# Mutations in a helical minibinder against N-glycosidase YbiA

The target is the N-glycosidase YbiA, or possibly a single domain of it.

Target sequence: MSDNKTINFYSVSDEYGEFSNFAPFPVRIDGKKWPTSEHYFHAQKFVGDEHLEAIRKAKSPMIAARMGRSRKRPLRKDWESVKVSIMRKAVLAKFSQHEDLCTMLISTGNAKIVEHTSNDSYWGDGGNGSGKNMLGQILMQVREQLQDERG

Starting minibinder, 84 residues: SQEERNLARIEELRNQLNALMEESLRQMAKEKDPKKREQFRAYHEGIKKQELLLSAAEDDLVGLEDAIAEAEAFIKRLKAFLAQ

Predicted complex (target, then binder):
């Protein structure tokens, strides 16, 4: 019987820090190169090339995330309905385009993957496990997809 | 105005948090002691928390001085940790 292993991640320099959207693995999506999946995700919140380019050119994923949280830019009207699919697209691109990351994700087998942080109860687990862990769920879904495609 | 000075200070603090994240990641990459590695992880979570708090204060234009003071205190503690 496989163990009930749980992989907690948060810091980019931890053992599974590569799972963080902050990890410096560029992705090519919709004909553009994005410095991290975090840059891509936050840019998709807004309509207009000027907003996308400003966020794509942000010097760090922390700056990109700040720009994505700012109320100074109008959020696209359908954001809440598309945000999970946008995150899945970003995660799939990241783990498909970097062979080492694909291998690492597949190597986690059937372990539960958790973004473990008190800073986020939707994408992460809220620190106490009460959060939805949507990023962890997406990582596990992408893992299953890649296992199927490569196996 | 005081509001303008506070918003400028927030931007300065954000620049410091970005730089401290980079320095902290460089140090953690070389650290093998599990207790110190957990301290780094806690500080990285704290950096992201400070970014969230500064963003909320800036968007609401409420509690700017409190958010600044909290970020300054956090940065002081983080700098002391990194200097060890």
């Amino acid at each position: 019987m496989s163990d009930n292993k749980t992989i907690n991640f948060y810091s980019v320099s931890d053992e599974y820090g590569e799972f963080s959207n902050f990890a410096p693995f560029p992705v090519r999506i919709d004909g553009k190169k994005w410095p991290t999946s975090e840059h891509y995700f936050h840019a998709q919140k807004f309509v207009g090339d000027e907003h996308l380019e400003a966020i794509r050119k942000a010097k760090s994923p922390m700056i990109a995330a700040r720009m994505g949280r700012s109320r100074k830019r109008p959020l696209r009207k359908d954001w809440e309905s598309v945000k999970v699919s946008i995150m899945r697209k970003a995660v799939l691109a990241k783990f498909s385009q970097h062979e080492d990351l694909c291998t690492m994700l597949i190597s986690t087998g059937n372990a539960k993957i958790v973004e473990h942080t008190s800073n986020d109860s939707y994408w992460g687990d809220g620190g106490n496990g009460s959060g939805k862990n949507m990023l962890g769920q997406i990582l596990m879904q992408v893992r299953e997809q890649l296992q199927d495609e490569r196996g | 105005s005081q509001e303008e000075r506070n918003l400028a200070r927030i931007e300065e603090l954000r620049n410091q948090l970005n730089a401290l994240m980079e320095e902290s990641l460089r140090q953690m990459a070389k650290e093998k002691d599990p207790k110190k590695r957990e301290q780094f992880r806690a500080y990285h979570e704290g950096i992201k928390k400070q970014e969230l708090l500064l963003s909320a204060a800036e968007d609401d234009l409420v509690g700017l001085e409190d958010a600044i003071a909290e970020a300054e205190a956090f940065i002081k503690r983080l700098k002391a940790f990194l200097a060890q």

The site on YbiA combines a helical stretch, carrying Met62, Arg66 and Arg69, with surrounding loops. These supply Tyr10 through Glu15, Phe22, Ser60, Ser70 through Lys72, and Thr117 through Asn119. The binder meets this surface with helices 1 and 2.

All structures and binding outcomes here are computed predictions, and none comes from an experiment. Each variant is built on the current lead and compared with it, beginning with the starting design.

## R37Y

R37Y, in helix 2, gives a much poorer predicted binder. The binder's Arg37 forms a salt bridge with target Asp14 and a hydrogen bond to the backbone of target Ser13, whereas the tyrosine variant has no reliable placement on YbiA. Tyrosine can donate a hydrogen bond but carries no positive charge, so loss of the ion pair is a likely cause.

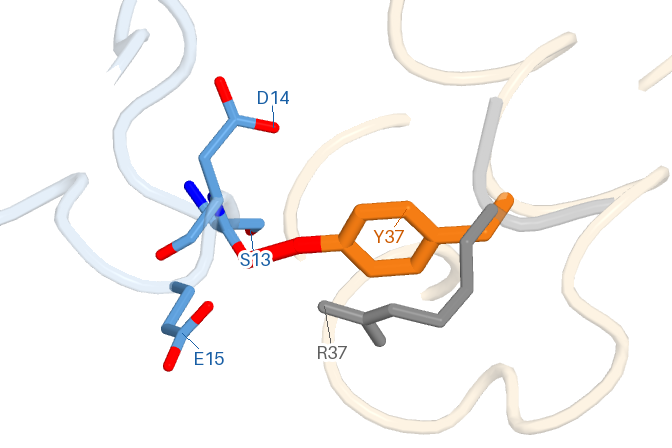
R37Y beside target Ser13, Asp14 and Glu15, with the old side chain in gray, the new one in orange and target residues in blue. Only one of the repeated predictions is pictured each time, with dashes for its possible hydrogen bonds; the description keeps to bonds found in a majority of the models.

## R41H

The calculation strongly disfavors R41H. Arg41, one turn further along binder helix 2, rests against target Ser11. With histidine the binding mode becomes uncertain, leaving no new contacts to read. The shorter, mostly neutral side chain may be unable to reach this loop or complement its acidic residues.

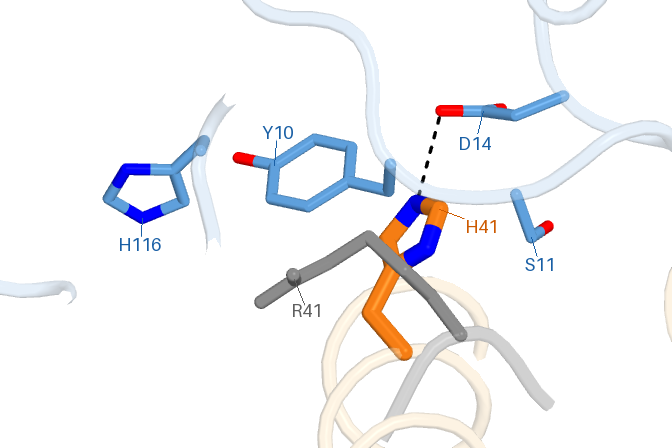
R41H with target Tyr10, Ser11, Asp14 and His116.

## E45H

E45H is predicted to destabilize the complex severely. In the current lead, Glu45 of helix 2 lies against target Tyr10 and Thr117 and hydrogen-bonds to Thr117 and Ser118, including the Ser118 backbone. Its own backbone bonds to target Asn119. The variant cannot be positioned with confidence, probably because an imidazole cannot reproduce the way a carboxylate accepts hydrogen bonds from this loop.

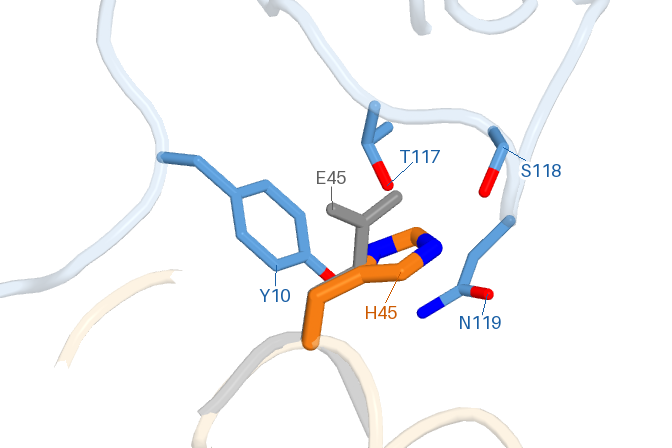
E45H laid onto the current lead's pose, near target Tyr10 and Thr117 through Asn119.

## M21V

M21V, in helix 1, is predicted to be highly deleterious. The binder's Met21 makes a hydrophobic contact with target Met62, and no dependable complex emerges with valine. Although also nonpolar, valine is shorter and branches close to the backbone, so it may fall short of its partner while also suiting the helix less well.

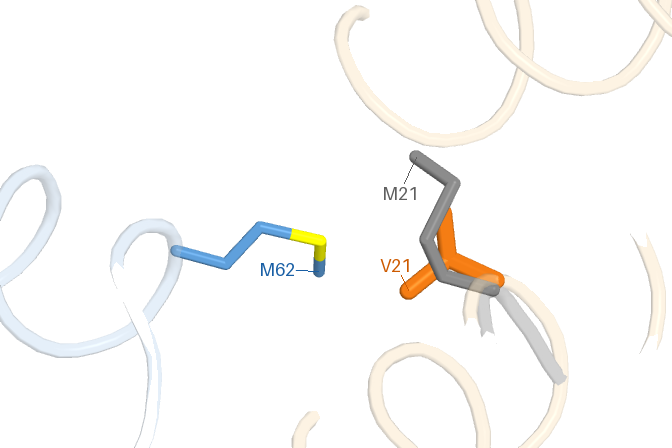
M21V superimposed on the current lead's pose, opposite target Met62.

## D59R

D59R is a far poorer predicted binder. Asp59 of binder helix 2 sits against target Arg71, while the arginine variant has no well-defined bound arrangement. A long cationic side chain would plausibly be repelled by target Arg69, Arg71 and Lys72. The starting design remains the current lead.

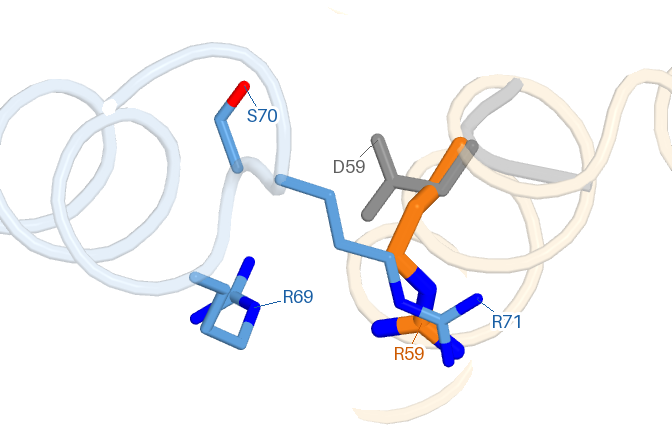
D59R laid onto the current lead's pose, with target Arg69, Ser70 and Arg71.

## K48H

K48H is favored by the calculation. Lys48, in binder helix 2, contacts target Tyr10 and Phe22; histidine keeps both partners and also touches target Met62. A compact, largely uncharged ring may fit this aromatic and nonpolar patch better than lysine, whose charge is costly to shield from water. K48H is carried forward in the current lead.

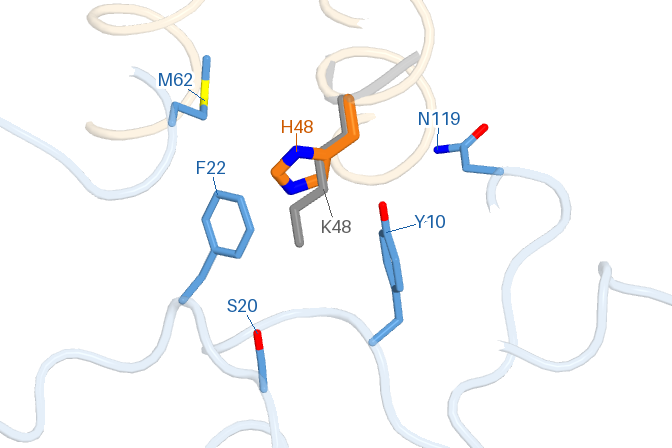
K48H among target Tyr10, Ser20, Phe22, Met62 and Asn119.

## L52Q

L52Q is predicted to destabilize the complex. Leu52 of binder helix 2 lies against target Arg69 and Asn119, but glutamine retains only Arg69. The hydrogen bond from binder Ser55 to that arginine also disappears. Leucine's branched, nonpolar shape may fill this space better and help hold the arginine in position.

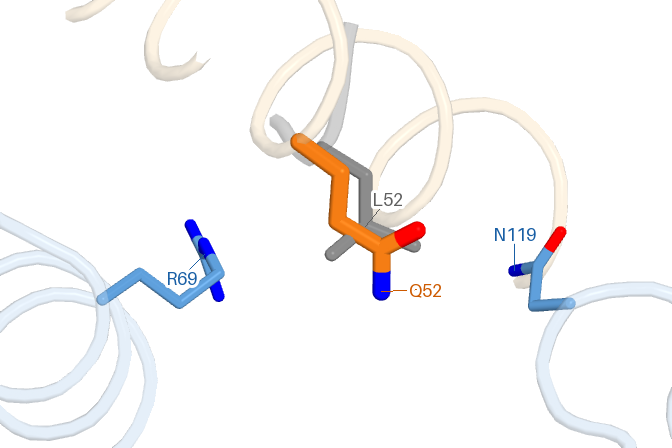
L52Q with target Arg69 and Asn119.

## R41E

R41E is strongly disfavored in the prediction. In the current lead, binder Arg41 now leans against target Asp14, and the glutamate variant yields no trustworthy model of the complex. Charge reversal would put two carboxylates close together. Taken with R41H, this suggests a need for a long, positive side chain here.

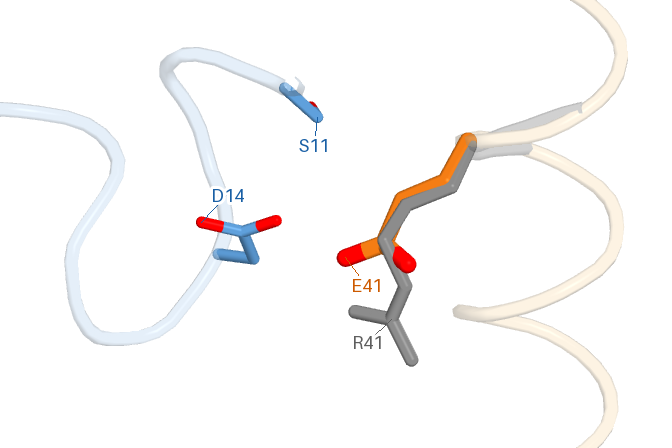
R41E overlaid on the current lead's pose, beside target Ser11 and Asp14.

## E45V

E45V makes a much poorer predicted binder. Valine has no polar side-chain atoms to replace the hydrogen bonds from binder Glu45 to target Thr117 and Ser118, and the variant's placement is unresolved. A small hydrophobic group near target Tyr10 appears to be no substitute for that network.

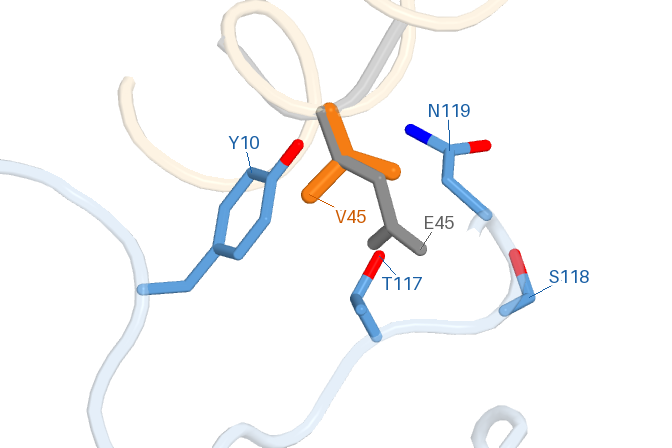
E45V on the current lead's pose, facing target Tyr10, Thr117, Ser118 and Asn119.

## H48F

H48F is predicted to be strongly deleterious. Phenylalanine touches the same target residues as binder His48, namely Tyr10, Phe22 and Met62, while binder Ser55 loses its hydrogen bond to target Arg69. These contacts do not account for so large a penalty. The bigger ring may crowd the site, or histidine's polarity may matter.

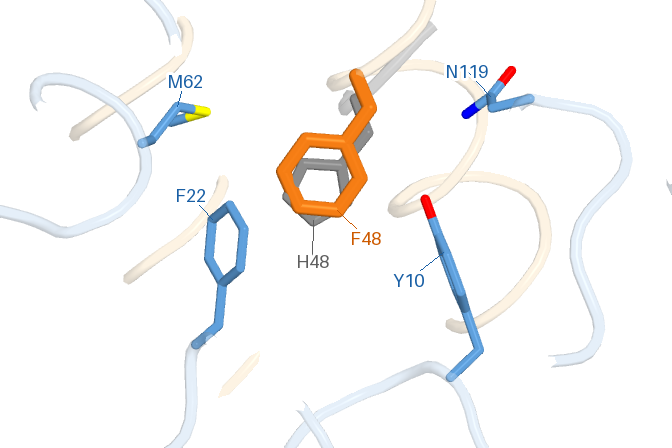
H48F surrounded by target Tyr10, Phe22, Met62 and Asn119.

## S55D

The calculation disfavors S55D. In binder helix 2, the Ser55 hydrogen bond to target Arg69 becomes an Asp55 salt bridge, but binder Glu51 loses its own salt bridge to Arg69. The two carboxylates, a helical turn apart, seem to compete for the arginine, so the new ion pair merely displaces an existing one.

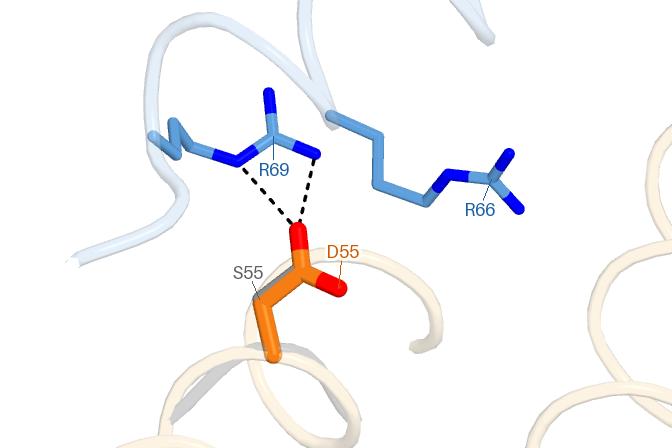
S55D near target Arg66 and Arg69.

## E11D

E11D is predicted to be essentially neutral. Glu11 of binder helix 1 pairs with target Arg66 in the starting design but only grazes it in the current lead, and the shorter aspartate makes no persistent target contact. There is apparently little to lose at this position. The current lead keeps Glu11.

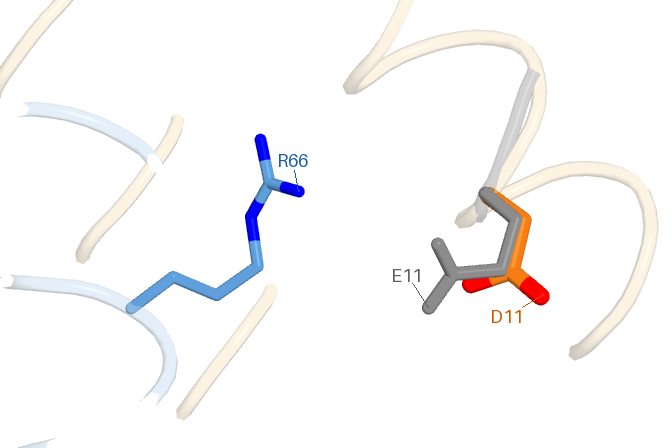
E11D shown with target Arg66.

## K49E

K49E is predicted to destabilize the complex greatly. Lys49 of binder helix 2 rests against target Asn119, and the glutamate variant cannot be placed reliably. That contact alone hardly explains the size of the effect. One possibility is that a negative charge one turn from binder Glu45 disturbs its hydrogen bonding to the same target loop.

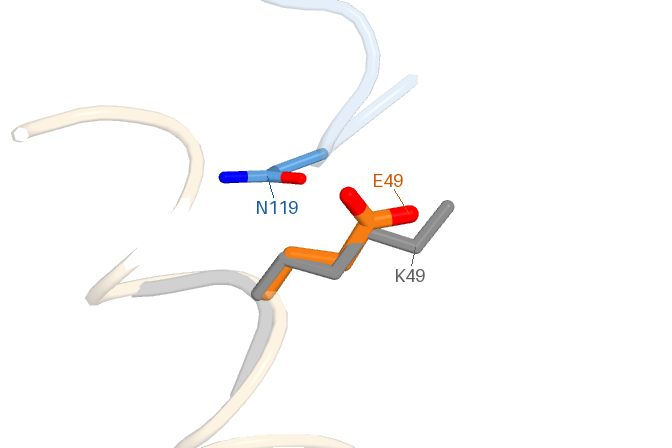
K49E superimposed on the current lead's pose, next to target Asn119.

## E45K

E45K is heavily disfavored by the calculation. The binder's Glu45 carboxylate accepts hydrogen bonds from target Thr117 and Ser118, a role that lysine's ammonium group cannot fill, and the variant has no convincing bound geometry. Histidine, valine and lysine all fare badly here, which points to a specific need for the carboxylate.

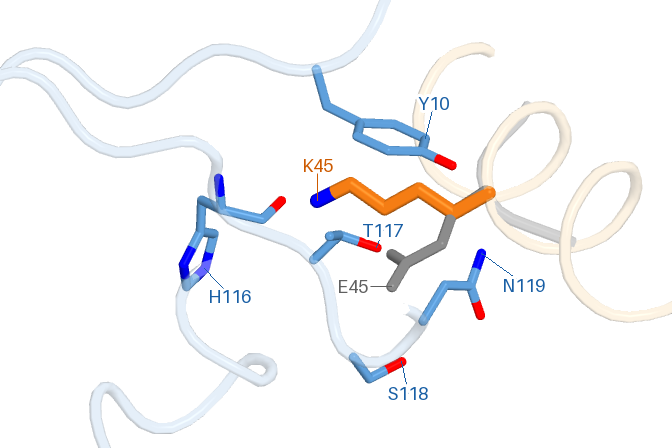
E45K laid onto the current lead's pose, with target Tyr10 and His116 through Asn119.

## D59N

D59N is a better predicted binder. In the current lead, binder Asp59 touches target Arg71 and forms a salt bridge with it. Asparagine gives up the ion pair, stays against Arg71 and hydrogen-bonds to the backbone of target Arg69 and Arg71. Binder Ser55 also settles against Arg69.

Unlike a carboxylate, the amide can donate to backbone carbonyls, and such bonds may be worth more than a salt bridge to a flexible side chain. It also avoids the bulk and positive charge introduced by D59R. The current lead becomes K48H+D59N.

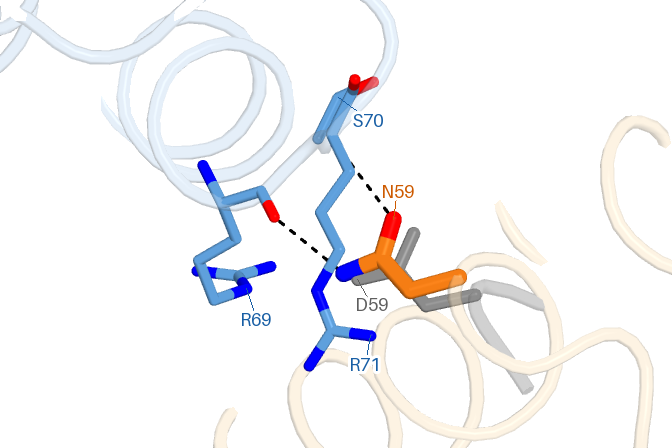
D59N alongside target Arg69, Ser70 and Arg71.

## M21V on the K48H+D59N background

M21V is again predicted to be highly deleterious. Binder Met21 still contacts target Met62, and valine once more leaves the binding mode undetermined. The changes in helix 2 apparently cannot compensate for a short, branched residue at this point in helix 1.

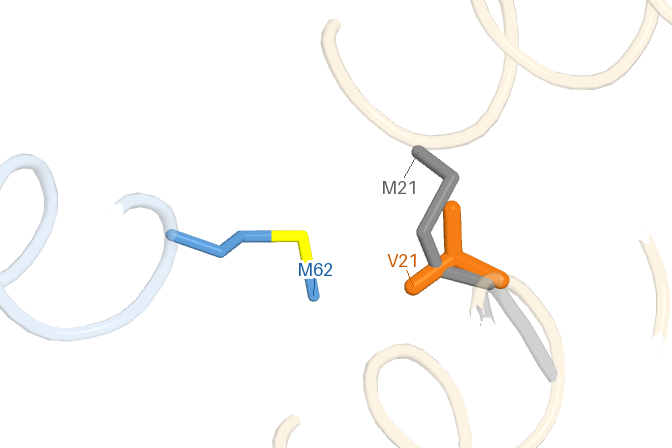
M21V overlaid on the K48H+D59N pose, with target Met62.

## M21Y

M21Y is predicted to stabilize the complex. Tyrosine preserves the contact with target Met62 and extends to target Phe22. Elsewhere, the backbone of binder Leu25 gains a hydrogen bond to target Ser13, and binder Met28 and His44 come to rest against target Asp14 and Ser11, respectively. Binder Ile47 loses contact with Met62.

Across valine, methionine and tyrosine, the outcome improves with side-chain size. This suggests that the ring fills available space and may seat the binder closer to the target's Ser11 to Asp14 loop. The current lead is now M21Y+K48H+D59N.

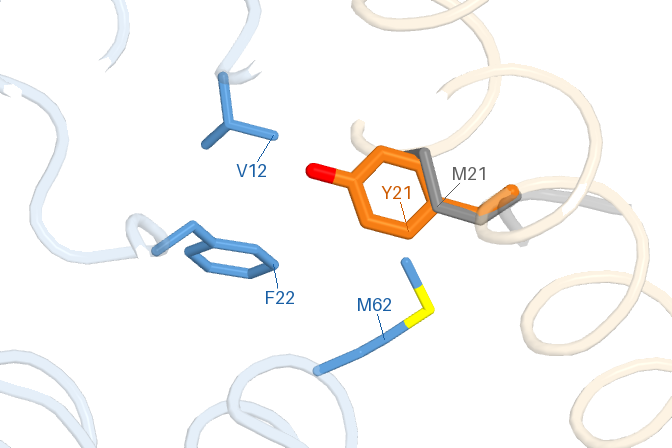
M21Y with target Val12, Phe22 and Met62.

## R14F

R14F leaves predicted binding about unchanged. Arg14 of binder helix 1 lies against target Arg66 despite their like charges, and its backbone hydrogen-bonds to that residue. Phenylalanine keeps the side-chain contact but has neither the charge conflict nor the hydrogen bond.

Binder Glu11 and Glu58 gain salt bridges to Arg66, and binder His48 regains contact with target Met62. Meanwhile, binder Glu51 loses its contact and salt bridge with Arg66, and binder Asn18 loses its hydrogen bond to target Ser60. Gains and losses seem to cancel, and Arg14 is retained.

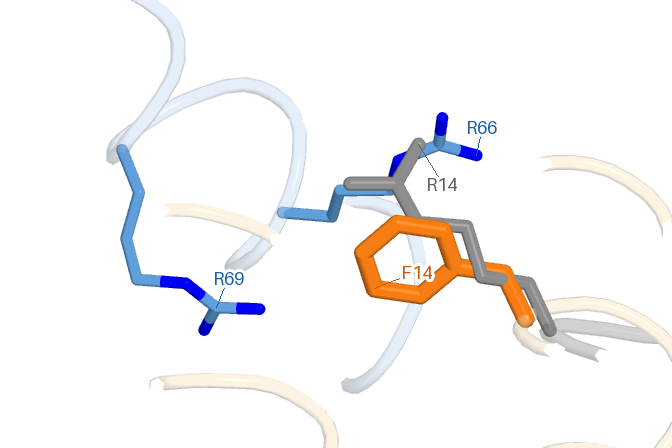
R14F beside target Arg66 and Arg69.

## E51M

E51M gives a poorer predicted binder. Glu51 of binder helix 2 touches target Met62 and Arg66 and forms salt bridges with Arg66 and Arg69, whereas methionine keeps only Met62. Binder Glu11 gains an ion pair with Arg66, but the hydrogen bonds from the binder's Arg14 backbone to Arg66 and from binder Asn18 to target Ser60 are lost. Glutamate probably suits this boundary because its methylenes can meet the target methionine while its charge engages the arginines. The mutation is not kept.

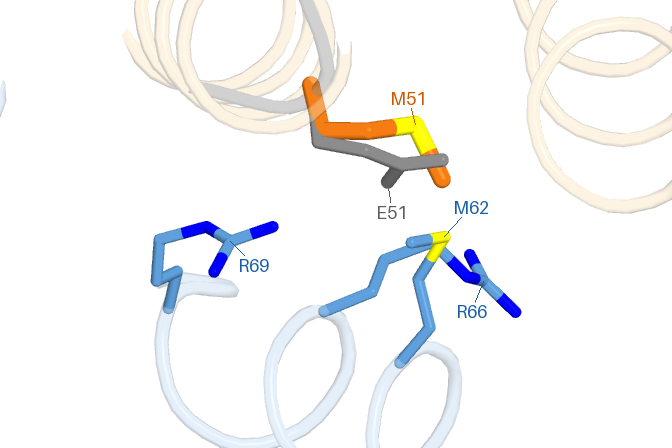
E51M with target Met62, Arg66 and Arg69.

## M21Y+K48H+D59N

The best design in the series is M21Y+K48H+D59N. It is a far better predicted binder than the starting design, and its interface is modelled with confidence.

Final sequence: SQEERNLARIEELRNQLNALYEESLRQMAKEKDPKKREQFRAYHEGIHKQELLLSAAENDLVGLEDAIAEAEAFIKRLKAFLAQ

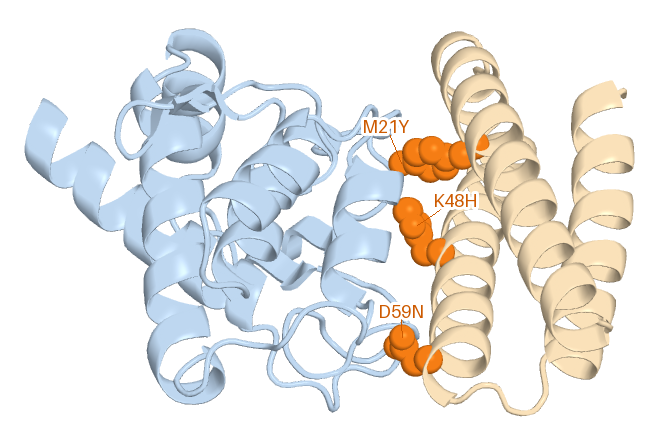
The whole final complex, with YbiA in pale blue, the binder in pale orange and the M21Y+K48H+D59N side chains as orange spheres.

## What the predictions favor against YbiA

At the nonpolar patch around target Phe22 and Met62, the predictions favor a large side chain such as tyrosine at binder position 21 and the compact, polar ring of histidine at 48. Hydrophobicity alone appears insufficient, since valine at 21 and phenylalanine at 48 are both strongly disfavored.

The target loops call for matched polar partners. The calculation favors keeping binder Arg37 and Arg41 opposite target Asp14, binder Glu45 at target Thr117 and Ser118, and lysine rather than glutamate at binder position 49. Every tested mutation that removes or reverses these charges carries a large predicted penalty.

Along target Arg66, Arg69 and Arg71, the preferred binder residues are an acidic Glu51, a nonpolar Leu52, a small hydrogen-bonding Ser55 and a neutral Asn59 that reaches the target backbone. Binder positions 11 and 14 tolerate the substitutions tried. The predictions argue against arginine at 59, but also against covering this basic surface with acids: negative charge is favored at 51, while neutral hydrogen-bonding side chains are favored at 55 and 59.